# Designing a minibinder against an arginyl tRNA synthetase N-terminal domain-containing protein

Our target is the arginyl tRNA synthetase N-terminal domain-containing protein from Candidatus Saccharibacteria.

Target sequence: MEQIISQVVKQLFDQDISVQLTRPDPKFGDFATNVALQLAKPLGKNPREIAETIAEKLRKQEEFSEVSVAGPGFINVKLSDQAVLNFLKERANDKARRSNSCN

Starting binder sequence: SRRLRRRVLRHMLRKLEAHPLARVIKDAYAPVYDDPDLEGEALAEAIDRVQGHPKLLRVLFQLDHVLDVAAEADTDEGMEPPLAAFDRLVDAVR

This is the structural model for those sequences.
């Protein structure tokens, strides 16, 4: 998930940045990020404008059913049903690998 | 913490069992209560059982999130919001 957003940022702004996601209340979406606020100083641009540019690109991705910009430049995303399925399948595989390592 | 995960899992299993459509998730996750190493298998089984039912998929998505939050927490502080969201999602299944 972070990888998709990081790749979009790299494509748009040629910046390597660590994307951190938080989980808002489900009524706002599935994940939120402040990456646009982090980019404001390096790019010398309004963080809300950066967020709108990122959101426009993310809306074209099949993984996101909704993308919104809130406040000074927070980006909220909602996963499509297929993206939720894929996310959970990857988590199931990760959990199986953990138990095989006898942790 | 393991203790908190177990307690929130018990809550969620009881909620799921009481719901005529969401019980399929309870059946997949019930063994995890006594054996956390089965969580990967339980999630995989639950995924198969909720396919084709978007609201059940969202319940499963939230269940996985609640367990993550509980695994990293030492107290039950902060568990009410994700659990309340879980309960609302289960109640919305029809």
């Amino acid at each position: 998930m972070e990888q998709i957003i990081s790749q979009v940022v790299k494509q748009l702004f040629d910046q390597d940045i660590s994307v951190q996601l938080t989980r808002p209340d489900p009524k706002f979406g599935d994940f939120a990020t402040n990456v646009a606020l982090q980019l404001a100083k390096p790019l010398g641009k309004n963080p809300r404008e950066i967020a709108e540019t990122i959101a426009e690109k993310l809306r074209k991705q099949e993984e996101f059913s909704e993308v919104s910009v809130a406040g000074p430049g927070f980006i909220n995303v909602k996963l499509s049903d297929q993206a939720v399925l894929n996310f959970l399948k990857e988590r199931a595989n990760d959990k199986a690998r953990r138990s095989n390592s006898c942790n | 913490s393991r203790r908190l995960r177990r307690r929130v899992l018990r809550h969620m299993l009881r909620k799921l069992e009481a719901h005529p459509l969401a019980r399929v998730i309870k059946d997949a996750y019930a063994p995890v209560y006594d054996d956390p190493d089965l969580e990967g298998e339980a999630l995989a089984e639950a995924i198969d059982r909720v396919q084709g039912h978007p609201k059940l998929l969202r319940v499963l998505f939230q269940l996985d999130h609640v367990l993550d939050v509980a695994a990293e927490a030492d107290t039950d502080e902060g568990m009410e919001p994700p659990l309340a969201a879980f309960d609302r999602l289960v109640d919305a299944v029809r």

Nothing here rests on binding measurements; every structure and every outcome is a computed prediction.

## 1. Positions 57, 61 and 64

We begin by changing the binder's leucine 57 to phenylalanine, phenylalanine 61 to alanine and aspartate 64 to threonine, all in helix 4. This design is predicted to bind more weakly than the start.

Phe61 lies against the target's Arg23, Asp30, Phe31, Val84, Phe87 and Leu88, a largely hydrophobic patch that alanine hardly reaches. Threonine, being uncharged, gives up the salt bridges from Asp64 to the target's Arg91 and Lys95, and Phe57 loses touch with the target's Asp81. Any of these losses could matter.

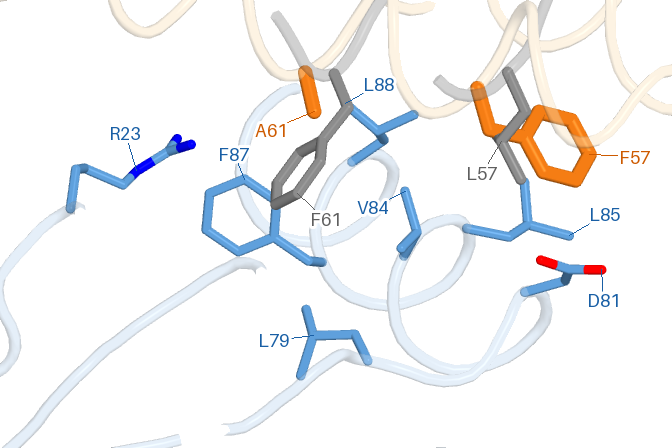
Phenylalanine 61 to alanine and leucine 57 to phenylalanine near the target's Val84, Leu85, Phe87 and Leu88, with old side chains gray, new ones orange and target residues blue. In every panel, a dashed line is a polar contact in that particular model; some don't hold up in repeat predictions, and the text doesn't count them.

## 2. Positions 27, 44, 65 and 85

Now take aspartate 27 to glutamate, alanine 44 to glutamine, histidine 65 to tyrosine and alanine 85 to serine. Computed binding stays about level, so we keep the start.

Tyrosine still rests against the target's Arg23, though without the histidine's hydrogen bond, which suggests that bond is dispensable. Serine keeps the contact with the target's Pro26, and positions 27 and 44 have little or no contact either way.

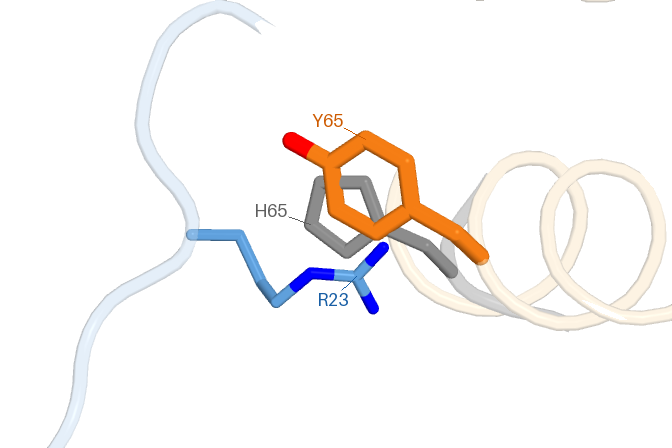
Histidine 65 to tyrosine, beside the target's Arg23.

## 3. Positions 47, 61 and 64

Next come isoleucine 47 to methionine, phenylalanine 61 to isoleucine and aspartate 64 to glutamate. The modelled interaction gets weaker.

Met47 keeps its predecessor's contacts. Glu64 preserves the salt bridges but leaves the target's Leu88, and Ile61 no longer reaches the target's Asp30 or Phe31. The binder's Glu39 also loses the target's Lys95. Isoleucine may be a poor substitute for a broad, flat ring, but we cannot separate the changes.

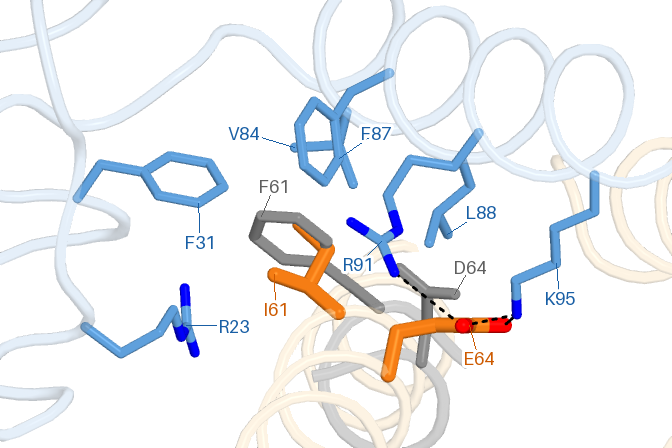
Phenylalanine 61 to isoleucine and aspartate 64 to glutamate, with the target's Phe31, Phe87, Leu88, Arg91 and Lys95.

## 4. Positions 40, 57 and 65

Here we change glycine 40 to leucine, leucine 57 to arginine and histidine 65 to aspartate. Together they are predicted to impair binding.

Leu40 gains contact with the target's Ala92 and Ala96, and Asp65 forms a salt bridge with its Arg23. But Arg57 brings a charge beside the target's hydrophobic Val84 and Leu85, while the binder's Phe61 and Asp64 come away from the target's Leu88. Disturbed packing may outweigh the gains.

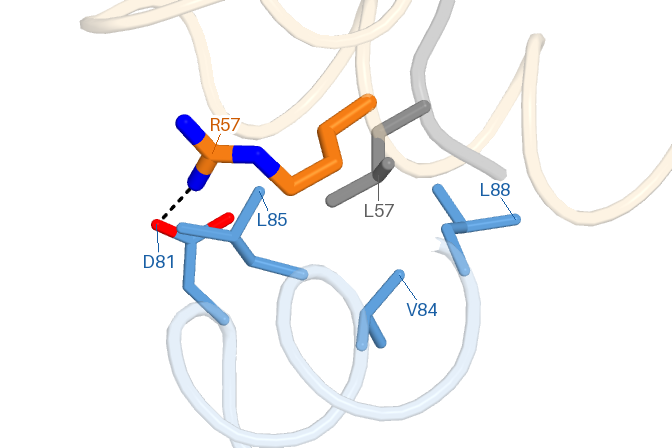
Leucine 57 to arginine, with the target's Asp81, Val84, Leu85 and Leu88.

## 5. Position 40

What about glycine 40 to alanine alone? It is predicted to be harmless, but no help either, and we stay with the start.

Glycine, in helix 3, only grazes the target. The added methyl group settles against the target's Lys95 and Ala96, apparently too small a gain to register.

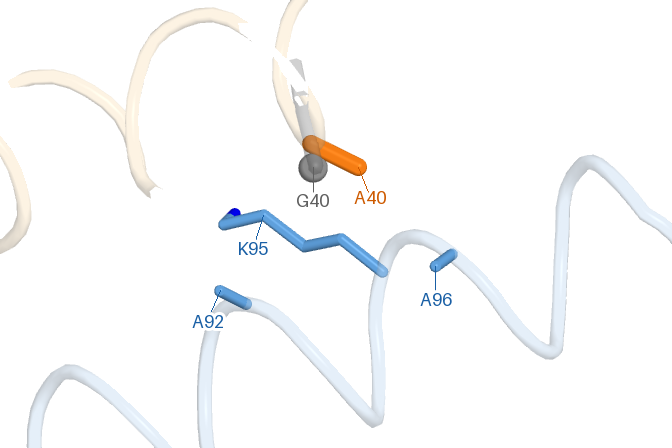
Glycine 40 to alanine, facing the target's Ala92, Lys95 and Ala96.

## 6. Position 62

We turn to glutamine 62 to tryptophan, in helix 4. This design is predicted to bind more tightly, and becomes the best design so far.

Glutamine scarcely meets the target's Arg23 and Pro26, whereas tryptophan lies against both, and the binder's Leu89 now reaches Pro26 too. Aromatic rings pair well with proline and with the long arginine side chain, so covering this loop plausibly explains the gain.

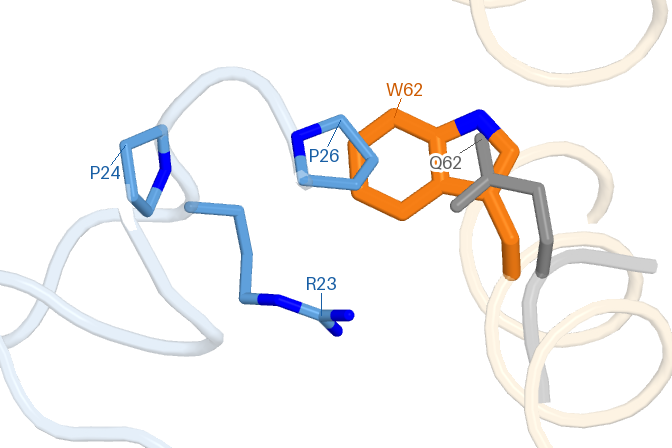
Glutamine 62 to tryptophan, next to the target's Arg23, Pro24 and Pro26.

## 7. Position 35

With Trp62 in place, we try aspartate 35 to asparagine. Computed binding hardly moves, and we leave the change behind.

Neither side chain on this binder loop has a lasting contact with the target, so the charge seems unimportant.

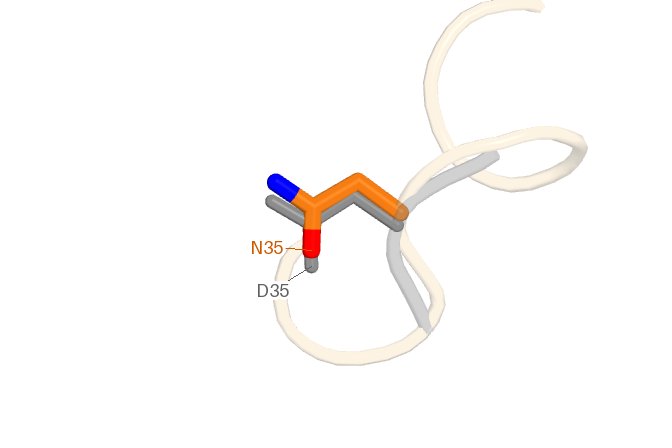
Aspartate 35 to asparagine, with no target residue near enough to draw.

## 8. Position 60

Now we change leucine 60 to tryptophan, also in helix 4. The modelled interaction gets much weaker.

Both residues touch the target's Leu88, so the contacts alone don't explain it. Perhaps the bulky ring cannot be accommodated where leucine fits comfortably.

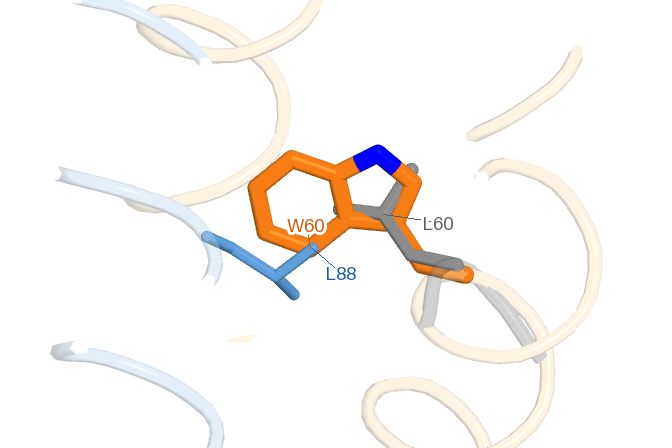
Leucine 60 to tryptophan, against the target's Leu88.

## 9. Positions 5, 17, 49 and 81

This design combines arginine 5 to histidine, glutamate 17 to aspartate, arginine 49 to lysine and proline 81 to alanine. The set is predicted to improve binding, and we carry it all forward as the best design so far.

None of these binder positions holds a contact with the target, before or after. A salt bridge does appear between the binder's Asp68 and the target's Lys95, but the benefit is presumably indirect, and we cannot credit any single change.

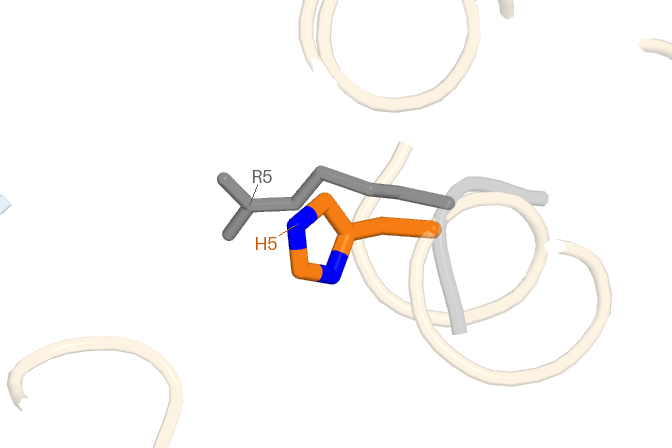
Arginine 5 to histidine, with no target residue close enough to show.

## 10. Positions 40, 62 and 82

Consider glycine 40 to alanine, tryptophan 62 to glutamate and proline 82 to lysine. Computed binding goes down sharply.

Glu62 makes a salt bridge with the target's Arg23 but abandons its Pro26. Ala40 sits as it did in design 5, and position 82 stays clear of the target. Losing the tryptophan is the likeliest cause, although replacing a proline could also affect the binder's shape.

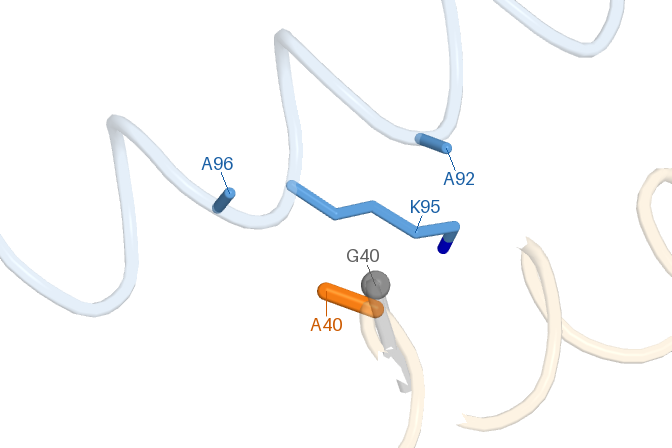
Glycine 40 to alanine, shown with the target's Ala92, Lys95 and Ala96.

## 11. Position 35

We return to aspartate 35 to asparagine, now on design 9. Once more the change is predicted to be neutral, and we don't keep it. The loop residue still finds no partner on the target.

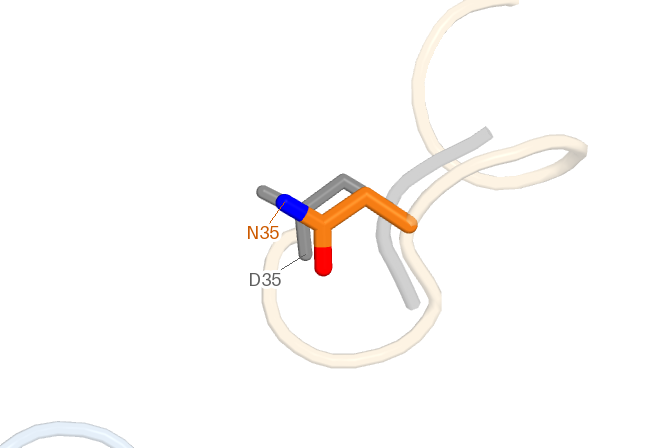
Aspartate 35 to asparagine, with no target residue within drawing range.

## 12. Position 40

We also revisit glycine 40 to alanine by itself. The modelled interaction is essentially unchanged, so design 9 stands.

Alanine again meets the target's Lys95 and Ala96. Meanwhile the binder's Leu43 leaves the target's Leu88, and the bridge from the binder's Asp68 to Lys95 disappears, which makes that bridge a doubtful explanation for the gain in design 9.

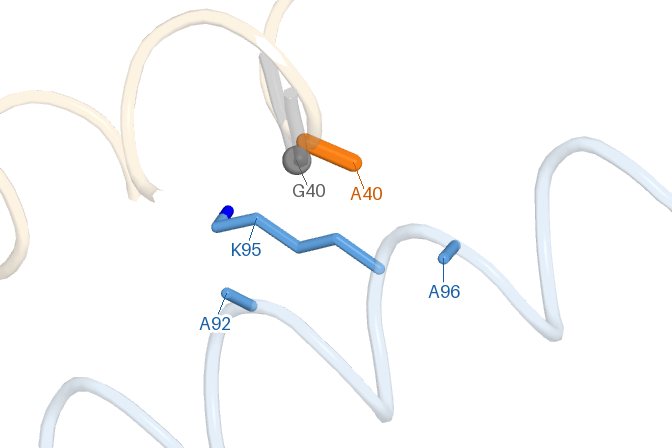
Glycine 40 to alanine, near the target's Ala92, Lys95 and Ala96.

## 13. Position 77

Next is glutamate 77 to aspartate, in a binder loop. This change is predicted to be harmful.

Neither residue engages the target, and the only difference is a new contact between the binder's Gln51 and the target's Leu85. The contacts leave this result unexplained.

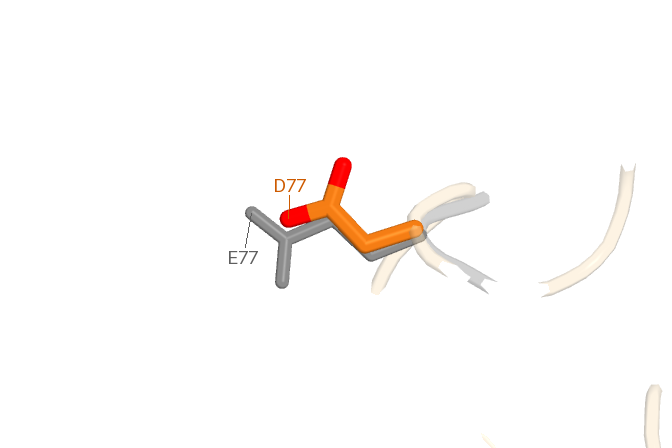
Glutamate 77 to aspartate, with no target residue near enough to appear.

## 14. Position 58

Back in helix 4, we change arginine 58 to tyrosine. The design is predicted to bind far more weakly.

Arginine forms salt bridges with the target's Asp30 and Asp81 and a hydrogen bond to the backbone of its Leu79. Tyrosine touches and hydrogen-bonds to Asp30, but loses the rest. This acidic spot appears to need a long, positively charged side chain.

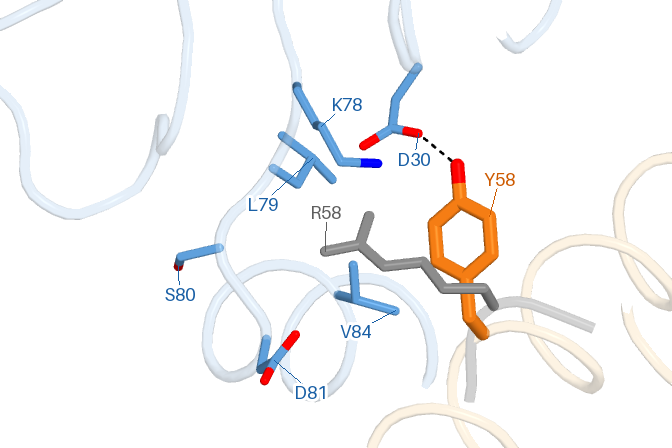
Arginine 58 to tyrosine, among the target's Asp30, Leu79 and Asp81.

## 15. Positions 37, 61 and 88

Now we combine aspartate 37 to proline, phenylalanine 61 to tyrosine and arginine 88 to lysine. These changes are predicted to impair binding severely.

Tyr61 keeps the hydrophobic partners Phe31, Val84, Phe87 and Leu88 on the target, but loses Arg23, Asp30 and Leu79; its hydroxyl may not fit. Lys88 fails to keep the arginine's salt bridge with the target's Asp25. Pro37 gives up only a faint contact, though it might alter helix 3. All could contribute.

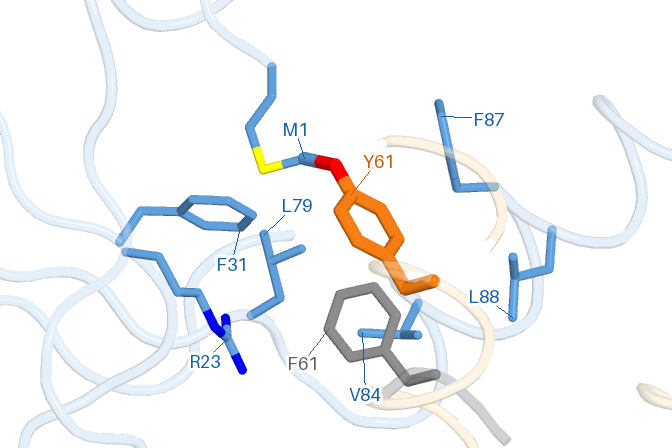
Phenylalanine 61 to tyrosine, with the target's Arg23, Phe31, Leu79, Val84, Phe87 and Leu88.

## 16. Position 89

Here the change is leucine 89 to isoleucine, in helix 5. Computed binding goes down.

Both side chains touch the target's Pro26. Elsewhere, though, the binder's Leu43 and Asp64 lose the target's Leu88, and its Leu57 loses the target's Asp81. Branching closer to the backbone may shift how the helices sit.

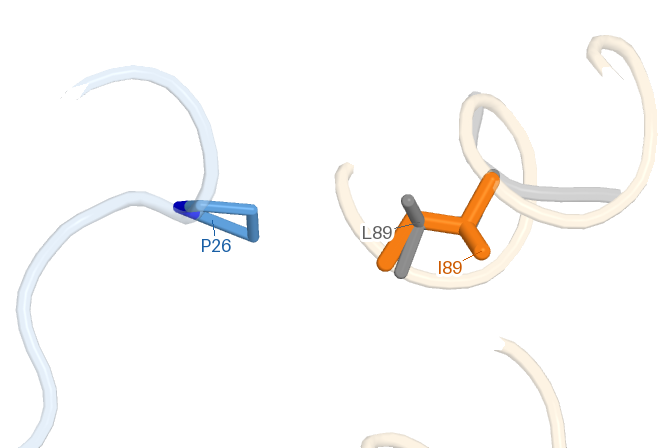
Leucine 89 to isoleucine, beside the target's Pro26.

## 17. Positions 40, 55 and 63

We now try glycine 40 to alanine with lysine 55 to alanine and leucine 63 to methionine. The modelled interaction gets stronger, making this the best design so far, and we keep all three changes.

Ala40 makes its familiar contacts, while positions 55 and 63 have no persistent ones. The binder's Gln51 and Pro54 reach the target's Leu85 and Asp81, but those contacts also appear in designs predicted to bind more weakly. Since Ala40 alone is neutral, the other changes or the combination presumably help indirectly.

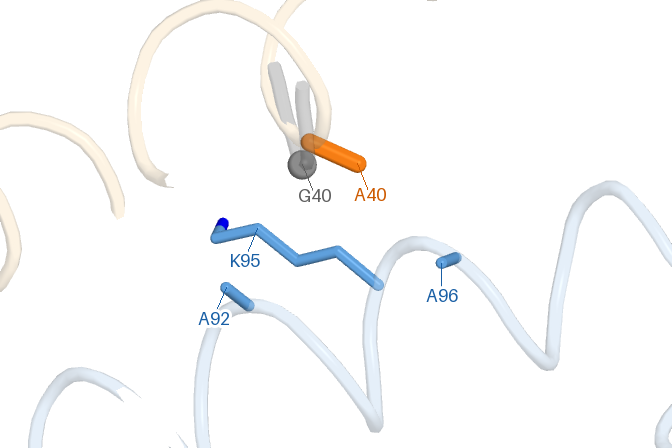
Glycine 40 to alanine, opposite the target's Ala92, Lys95 and Ala96.

## 18. Positions 39, 61 and 88

From there, we change glutamate 39 to aspartate, phenylalanine 61 to lysine and arginine 88 to leucine. This design is predicted to bind much more weakly.

Lys61 gains a salt bridge with the target's Asp30, but loses its Phe31 and Val84 and puts a positive charge near its Arg23. Leucine at 88 drops the bridge to the target's Asp25. The shorter Asp39 keeps its bridge to the target's Lys95, with less packing. Lost hydrophobic contact and poorer charge matching probably both count.

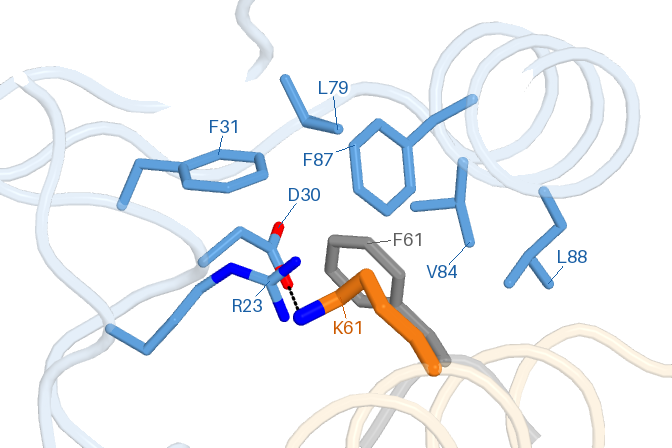
Phenylalanine 61 to lysine, with the target's Arg23, Asp30, Phe31, Val84, Phe87 and Leu88.

## What this target wants from a binder

The best overall is design 17, which joins Trp62 to the changes from design 9 and to Ala40, Ala55 and Met63. It is predicted to bind far more tightly than the start, with a confidently modelled interface.

Final binder sequence: SRRLHRRVLRHMLRKLDAHPLARVIKDAYAPVYDDPDLEAEALAEAIDKVQGHPALLRVLFWMDHVLDVAAEADTDEGMEAPLAAFDRLVDAVR

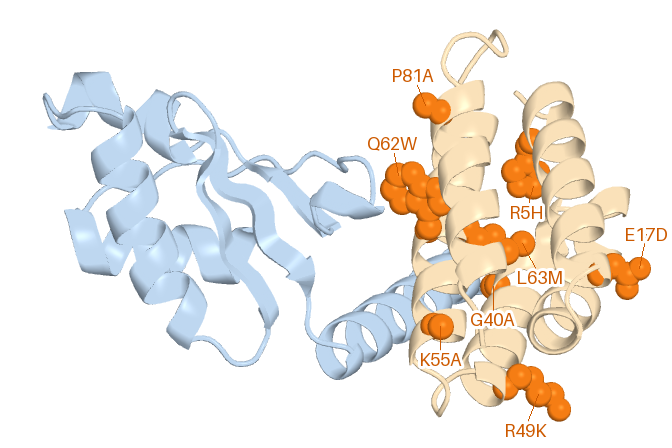
The whole final complex, with the target pale blue, the binder pale orange and side chains that differ from the start as orange spheres.

The predictions favor a hydrophobic center on helix 4, with the binder's Leu57, Leu60 and Phe61 covering the target's Val84, Leu85, Phe87 and Leu88, supported by Leu43 and Ile47 from helix 3. Every design that replaces Phe61 is predicted to bind more weakly, although that position is never changed alone. Over the target's Pro26, the predictions favor tryptophan at 62 and leucine at 89.

Around that center, they favor complementary charges. The clearest case is the binder's Arg58, between the target's Asp30 and Asp81. With less direct evidence, they also favor Arg88 facing the target's Asp25, and acidic residues at 39, 64 and 68 facing its Arg91 and Lys95.

They argue against extra bulk at 60, tyrosine at 58, and trading hydrophobic contact for charge at 57, 61 or 62. Even conservative changes, such as isoleucine at 89 or aspartate at 77, can lower computed binding, so positions at the edge of the interface and beyond it deserve attention too.